The starting design is an antibody Fv that sits across the strands and neighbouring loops of a bacterial protein, the molybdopterin synthase sulfur carrier subunit.

Target sequence: MAVTVYIPTPFRRATGNRDRVTVAADDVGSLLDTLEQSYATLRGLVRNEHGEVHHHVNIFVNSEGIDALQGLKTPLQDGDEVTIIPALAGGGP

Starting design: VH: EVQLQQSGPELVQPGASVKISCKTSGYTFTHLNMHWVKQSHGKSLEWIGGINPASGRTSYKQSFKDKATLTVDKSSSTAYMELNSLTSEDSAVYYCATSFFDYWGQGTLVTVSA VL: DILLTQSPAILSVSPGERVSFSCRASQSAKQLFHWFQQRINGSPRLLIEYIAFLESGIPSRFSGSGSGTDFTLTINSVESEDIADYYCQQDKGGKYTFGSGTKLEIK

Folding the sequences together gives this model.
């Protein structure tokens, strides 16, 4: 199962300047676990020490914010597209 | 390097169909969705629809649901759009673009002669 | 249905001037909002993604801002290579709408 994670410019240094990373994962939580294992510099940027997504980070699955879905438990299917971006002031989901 | 190479210009008669190709290279074809966009002369861009090459699932703008059919051929890493029942309103440049719209084909001019 | 209204249709400015492009959405964009440049005879080119983030290779004179339904693209000091059409785009649930476009002309 392959899910494409789009990494916009603000986080791109943490993924070795890759704009896309393909990950095998069954839900958003396991996707983040795999990314953080592959890219140690992502640790702490997306989630806090308690494993919660920072309020200043937005995650979308197929253009829907995960807060409107099942959060970290949001299931993923083959070919799903995930985007991880910094939230802008007043623009968060 | 990601490249999207579209098929050449088409001059067609009203009522005919046309099938435009978008051959991809530089990435794994099944990892990104493919989108199609219409641009009539002197007019804005219109999203037509998109296709997931892994599953074949499609999504269309409502106004294009009966006009356009999106398909893929995984073995050749090529996406296709077929436009049916052509009228002069379908004369436009048609683009393919990857998910996130950061890579675009060069465009295909379709001219429907009266 | 989402409608993106860009104004004005044409901007005509001198080199070195600051210019702003306006786009108003009929529905809140929730940060899924982008700007494209299209030079004559060219394909559209992604400039700014997610309201404010410059795409790689785009000059720093370009910037994006806005929230809710009102969005702005700004060029701080216009250069002749910036002659183009500019389009906003909103992504709603994986379906996309482009704005009407604004043409930039240099005097």
């Amino acid at each position: 199962m392959a899910v494409t994670v789009y990494i916009p410019t603000p986080f791109r240094r943490a993924t070795g300047n890759r704009d896309r990373v393909t990950v095998a994962a069954d839900d958003v939580g396991s996707l983040l676990d795999t990314l953080e294992q592959s890219y140690a510099t992502l640790r702490g940027l997306v989630r806090n020490e308690h494993g919660e997504v920072h309020h200043h980070v937005n995650i979308f699955v197929n253009s829907e914010g995960i807060d409107a879905l099942q959060g970290l438990k949001t299931p993923l299917q083959d070919g799903d597209e995930v985007t991880i971006i910094p939230a802008l002031a007043g623009g968060g989901p | 390097e990601v490249q999207l190479q579209q098929s050449g210009p088409e001059l067609v008669q009203p009522g005919a169909s046309v099938k435009i190709s978008c051959k991809t290279s530089g990435y794994t074809f099944t990892h990104l969705n493919m989108h199609w966009v219409k641009q009539s002369h002197g007019k804005s861009l219109e999203w037509i629809g998109g296709i997931n090459p892994a599953s074949g699932r499609t999504s269309y703008k409502q106004s294009f649901k009966d006009k356009a059919t999106l398909t893929v051929d995984k073995s050749s890493s090529t996406a296709y759009m077929e436009l049916n029942s052509l009228t002069s309103e379908d004369s436009a440049v048609y683009y393919c673009a990857t998910s996130f719209f950061d890579y675009w084909g060069q465009g295909t001019l379709v001219t429907v002669s009266a | 249905d989402i409608l993106l209204t860009q104004s004005p249709a044409i901007l005509s400015v001198s080199p070195g001037e600051r210019v702003s492009f306006s786009c108003r959405a009929s529905q809140s964009a929730k940060q899924l909002f982008h700007w494209f440049q299209q030079r004559i005879n060219g394909s559209p080119r992604l400039l700014i993604e997610y309201i404010a983030f410059l795409e790689s290779g785009i000059p720093s004179r370009f910037s994006g801002s806005g929230s809710g339904t009102d969005f702005t693209l700004t060029i701080n000091s216009v250069e002749s290579e910036d002659i183009a059409d500019y389009y906003c785009q909103q992504d709603k649930g994986g379906k996309y709408t482009f704005g009407s476009g604004t043409k930039l002309e240099i005097k």

Numbering is sequential along each chain, and binder residues are marked heavy or light. The light chain's CDR-L2 covers a largely nonpolar patch formed by target Y6, P10, I85, P86 and L88, while CDR-L1 reaches N58 and F60. The heavy chain meets a more polar region around target T22, R20 and E81. All structures and binding outcomes here are computed, and none is measured.

What does Y to F at position 50 of the light chain do?

The candidate is a better predicted binder and becomes the best design so far. The CDR-L2 ring still rests against target Y6, T83 and I85, and now reaches P8 too. The tyrosine hydroxyl had no hydrogen bond with the target, so removing it probably suits these mostly nonpolar surroundings.

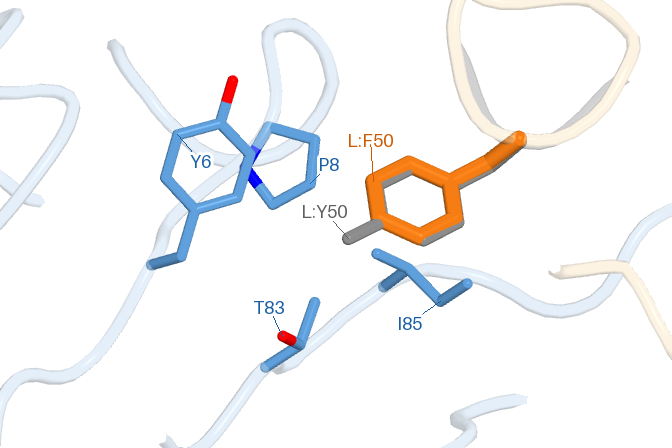
Light Y to F at position 50, with the old side chain gray, the new one orange and target Y6, P8, T83 and I85 blue. Only one of the repeated predictions is pictured each time, with dashes for its possible hydrogen bonds; the text goes by what most predictions agree on, which may be fewer bonds.

How does heavy S to T at position 99 compare?

It makes a poorer predicted binder. This CDR-H3 residue keeps its hydrogen bonds to target R20 and E81 and now presses against E81, while heavy F100 loses touch with that glutamate. The extra methyl may crowd the site.

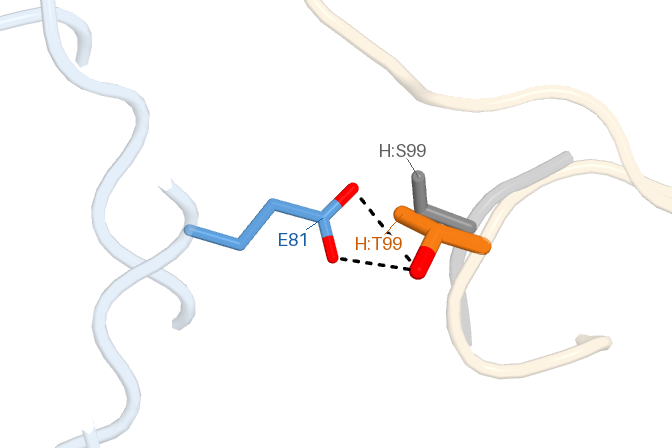
Heavy S to T at position 99, beside target E81.

And light F to M at position 50?

This is a far poorer predicted binder. Phenylalanine lay against target Y6, P8, T83 and I85, but methionine yields no reliable model of the complex. A flexible nonpolar chain seems unable to replace the flat ring.

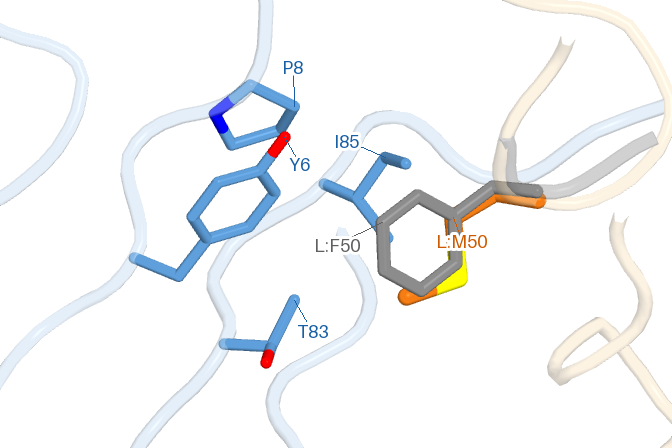
Light F to M at position 50, with target Y6, P8, T83 and I85.

What about heavy N to Y at position 52 with light Q to N at position 31?

Together they give a far poorer predicted binder, which cannot be placed confidently on the target. Heavy N52, in CDR-H2, had hydrogen-bonded to the target's G79 backbone. Light Q31, in CDR-L1, had bonded to target N58 and the P86 backbone while lying against I85 and L88. Added bulk at one site or shorter reach at the other could be responsible.

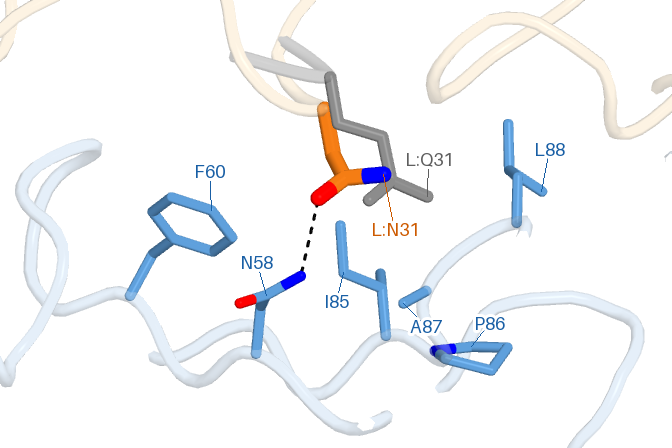
Light Q to N at position 31, near target N58, I85, P86 and L88.

What happens with heavy N to R at position 33?

The result is a better predicted binder, and the mutation is carried forward. This CDR-H1 position retains its backbone hydrogen bond and packing with target E81, and adds a hydrogen bond to N62 and a salt bridge with D80. A long, positive side chain plausibly suits this acidic area.

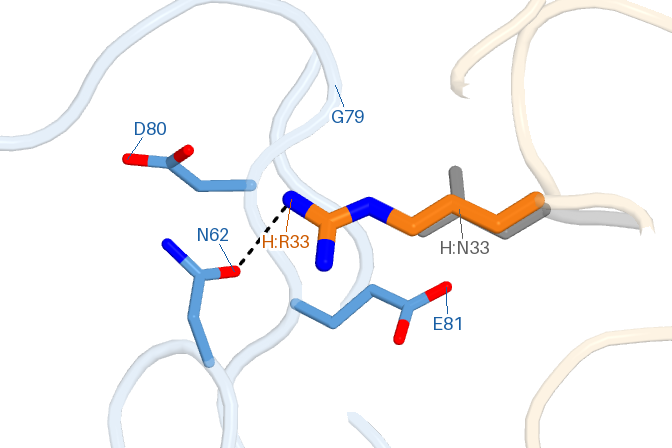
Heavy N to R at position 33, with target N62, G79, D80 and E81.

Does heavy H to D at position 31 change anything?

It is about equally good as a predicted binder, so histidine stays. Aspartate gives up the packing against target T22 but preserves this CDR-H1 residue's hydrogen bonds to T22 and, through its backbone, T4. The ring appears dispensable.

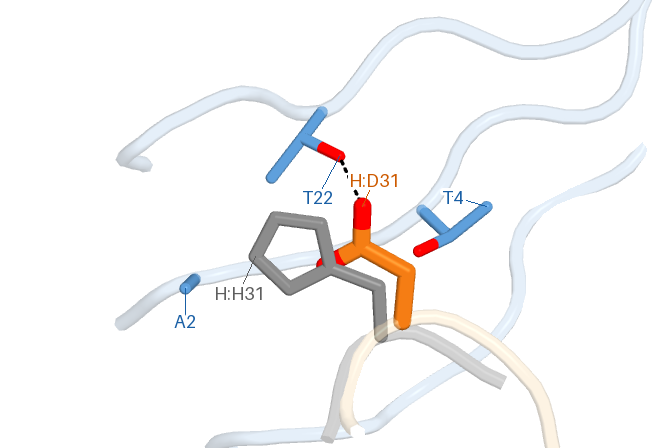
Heavy H to D at position 31, near target A2, T4 and T22.

How does light L to I at position 32 fare?

The candidate is a far poorer predicted binder. Both side chains lie against target F60 and S63, so the contacts do not explain the drop. Isoleucine branches closer to the backbone, which might disturb CDR-L1.

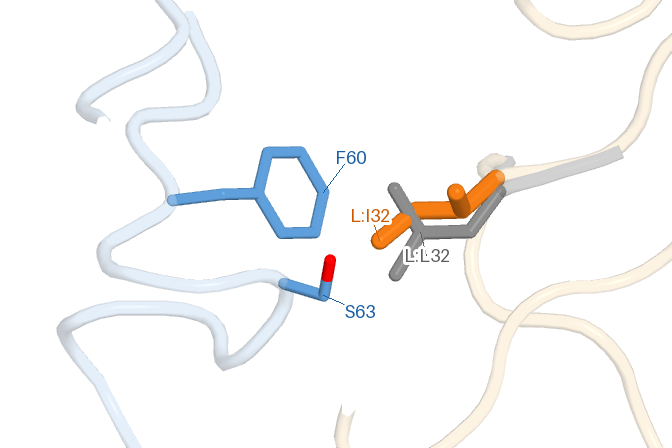
Light L to I at position 32, beside target F60 and S63.

What comes of light Q to R at position 31 plus light G to H at position 94?

The pair makes a poorer predicted binder. Arginine keeps glutamine's contacts and adds target F60, while histidine, in CDR-L3, hydrogen-bonds to the backbone of target N62, which glycine only grazed. However, heavy R33 loses target N62 and D80, and light A52 loses L88. The larger side chains may displace their neighbours, though neither can be singled out.

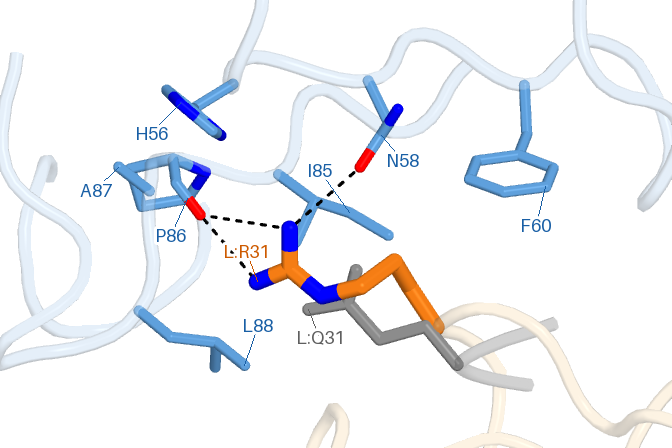
Light Q to R at position 31, near target N58, F60, I85, P86 and L88.

And light Q to S at position 31 with light L to F at position 54?

A far poorer predicted binder results. Serine retains only the contact with target I85, while position 54, in CDR-L2, keeps its backbone bond to T9. Heavy R33 shifts its salt bridge from target D80 to E81, and light A52 and S56 lose L88 and R12 respectively. Glutamine's missing hydrogen bonds are a plausible cause, but phenylalanine may contribute.

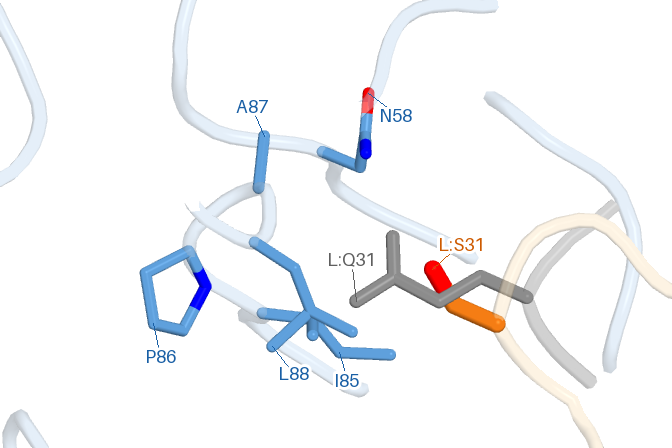
Light Q to S at position 31, near target N58, I85, P86 and L88.

What is the effect of heavy F to S at position 100?

It is neither a better nor a poorer predicted binder, and is not kept. Serine still touches target Y6 but no longer E81, suggesting that this CDR-H3 ring adds little.

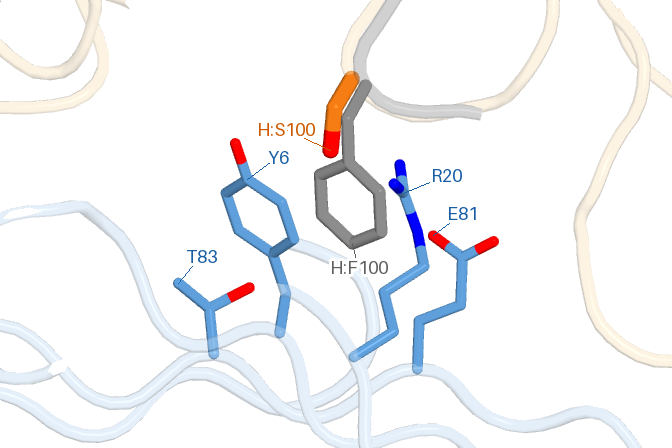
Heavy F to S at position 100, with target Y6, R20, E81 and T83.

How do heavy L to Q at position 32 and light F to E at position 50 perform together?

They produce a far poorer predicted binder. Glutamine, in CDR-H1, adds a hydrogen bond to the existing contact with target R20. Glutamate holds I85 but loses Y6, P8 and T83, and heavy R33's bridge to target D80 disappears. A charge on the nonpolar patch is the likelier problem, although it is not tested alone.

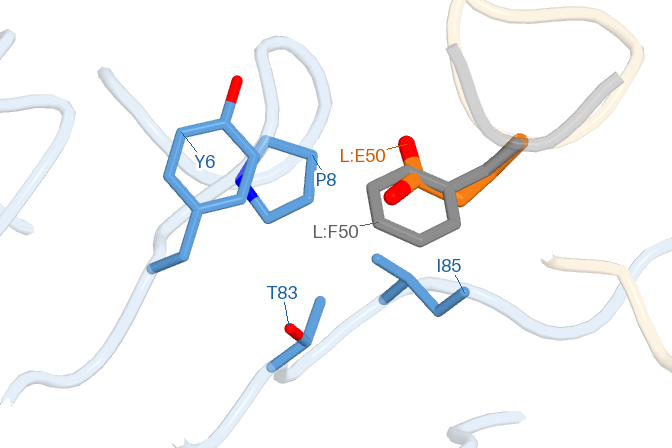
Light F to E at position 50, with target Y6, P8, T83 and I85.

What about light Q to G at position 31?

This candidate is a poorer predicted binder. Glycine merely brushes target L88 and G91, forfeiting the hydrogen bonds to N58 and P86. Heavy R33's salt bridge and light A52's contact with target L88 also go. Made alone, this mutation supports a real role for glutamine's side chain.

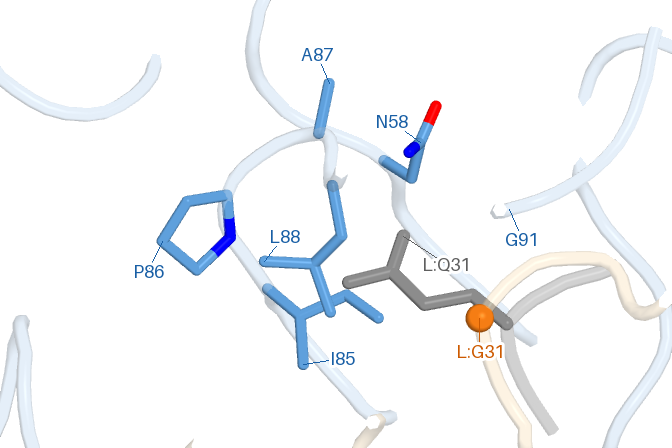
Light Q to G at position 31, near target N58, I85, P86, L88 and G91.

Where does heavy F to E at position 100 leave the design?

It remains a comparable predicted binder, and the best design so far stands. Glutamate touches target Y6, as phenylalanine did, but puts a negative charge near E81. Even that appears tolerated here.

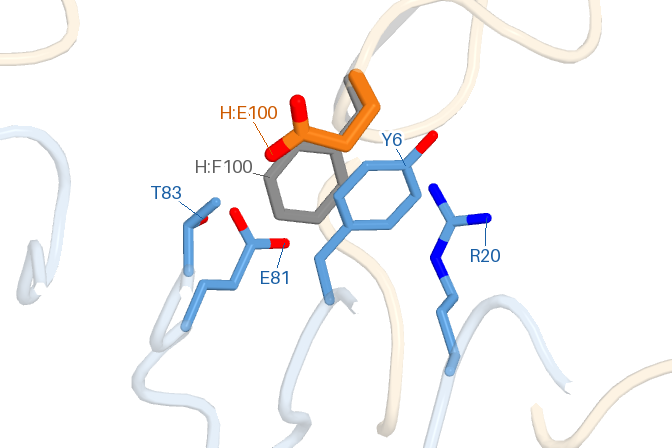
Heavy F to E at position 100, with target Y6, R20, E81 and T83.

What follows from heavy L to M at position 32 with heavy F to A at position 100?

The candidate is a better predicted binder, and both mutations are carried forward. Methionine lies against target R20 as leucine did, and alanine keeps Y6 while releasing E81. Heavy N52 regains its bond to the target's G79 backbone, and heavy S99 now bonds to R20 through its side chain instead of its backbone. The heavy loops may settle more comfortably, but the credit cannot be divided.

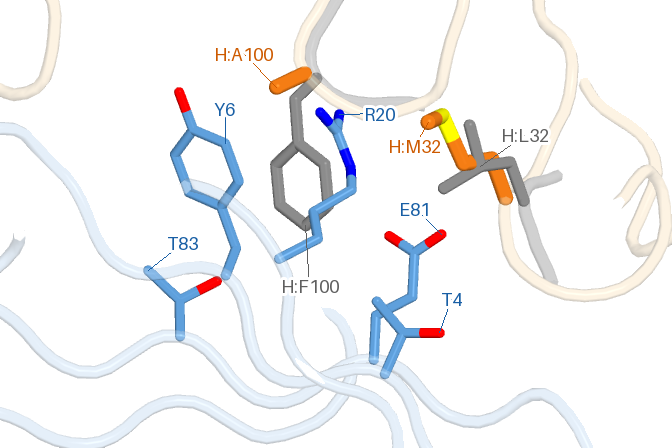
Heavy L to M at position 32 and F to A at position 100, near target Y6, R20 and E81.

Does light G to A at position 93 matter?

As a predicted binder it is essentially unchanged, so glycine remains. This CDR-L3 position skims target S63 and E64 either way, and loses only a faint contact with N62. It seems peripheral.

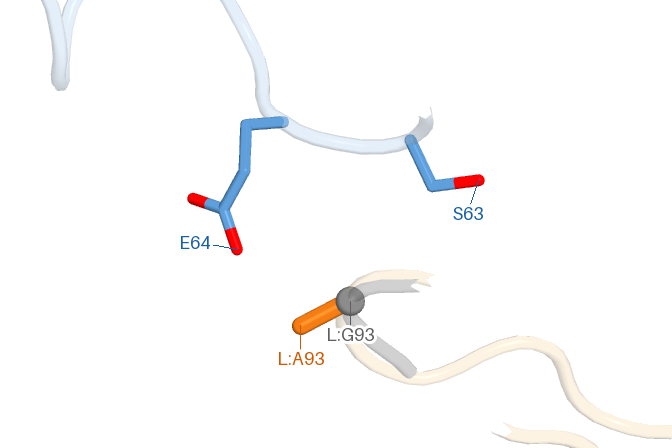
Light G to A at position 93, beside target S63 and E64.

How about light Q to N at position 31 with light F to Y at position 50?

This makes a far poorer predicted binder. Tyrosine keeps the ring's contacts, but asparagine only grazes target N58, F60, I85 and P86, without glutamine's hydrogen bonds. The shorter amide probably falls short, and the returning hydroxyl, disfavored earlier, may add to the cost.

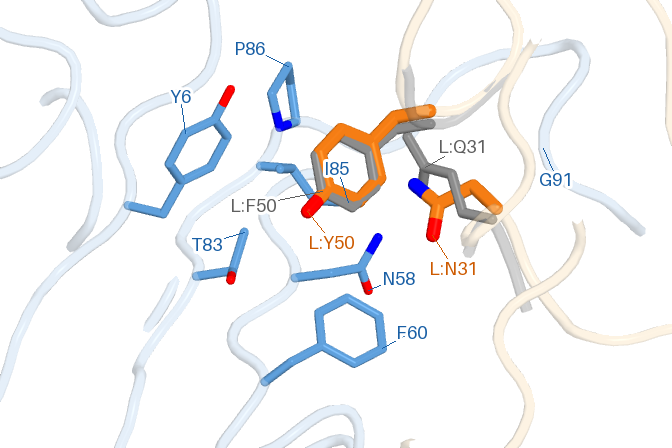
Light Q to N at position 31 and F to Y at position 50, near target Y6, N58, I85 and P86.

What do heavy N to H at position 52 and light F to L at position 53 do?

They yield a poorer predicted binder. Histidine preserves the contacts with target G79. Leucine, in CDR-L2, keeps P10 and P86 and gains P8, but loses I85 and L88. Light F50 also loses target P8, and heavy R33 and S99 lose hydrogen bonds to N62 and E81 respectively. Leucine may cover the patch less well, though histidine's part is unresolved.

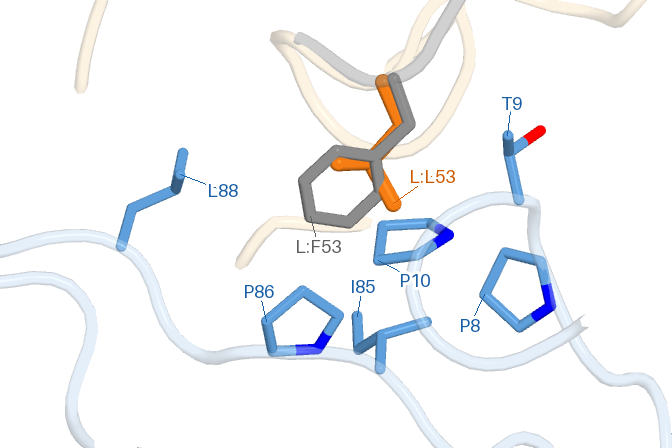
Light F to L at position 53, near target P8, P10, I85, P86 and L88.

The best design overall carries light F50 with heavy M32, R33 and A100. It is a far better predicted binder than the start, with a confidently modelled interface.

Final design: VH: EVQLQQSGPELVQPGASVKISCKTSGYTFTHMRMHWVKQSHGKSLEWIGGINPASGRTSYKQSFKDKATLTVDKSSSTAYMELNSLTSEDSAVYYCATSAFDYWGQGTLVTVSA VL: DILLTQSPAILSVSPGERVSFSCRASQSAKQLFHWFQQRINGSPRLLIEFIAFLESGIPSRFSGSGSGTDFTLTINSVESEDIADYYCQQDKGGKYTFGSGTKLEIK

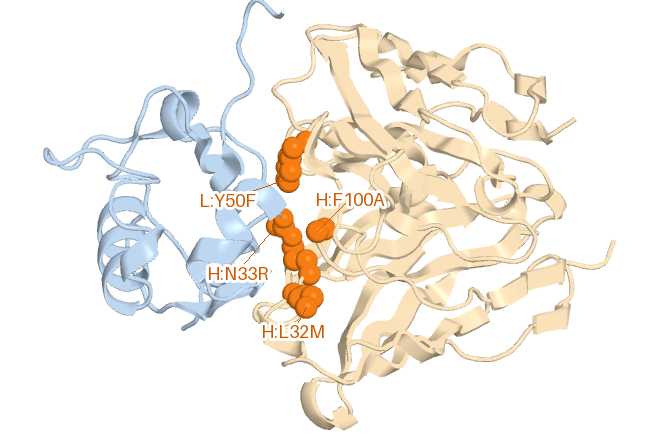
The final complex, with the target pale blue, the binder pale orange and side chains that differ from the start as orange spheres.

The predictions favor aromatic cover over the target's nonpolar patch: phenylalanine at light 50 against Y6, P8, T83 and I85, and probably at light 53 too. They favor glutamine at light 31, long enough to bond with target N58 and P86, and leucine at light 32 against F60. On the polar side they prefer a small serine at heavy 99 and arginine at heavy 33, which reaches target N62 and E81, although its D80 salt bridge is absent from the final model. Heavy M32 and A100 are favored as a pair, while heavy 31, heavy 100 and light 93 tolerate the changes tried. The models argue against losing the ring at light 50, shortening light 31, or branching near the backbone at light 32 or heavy 99.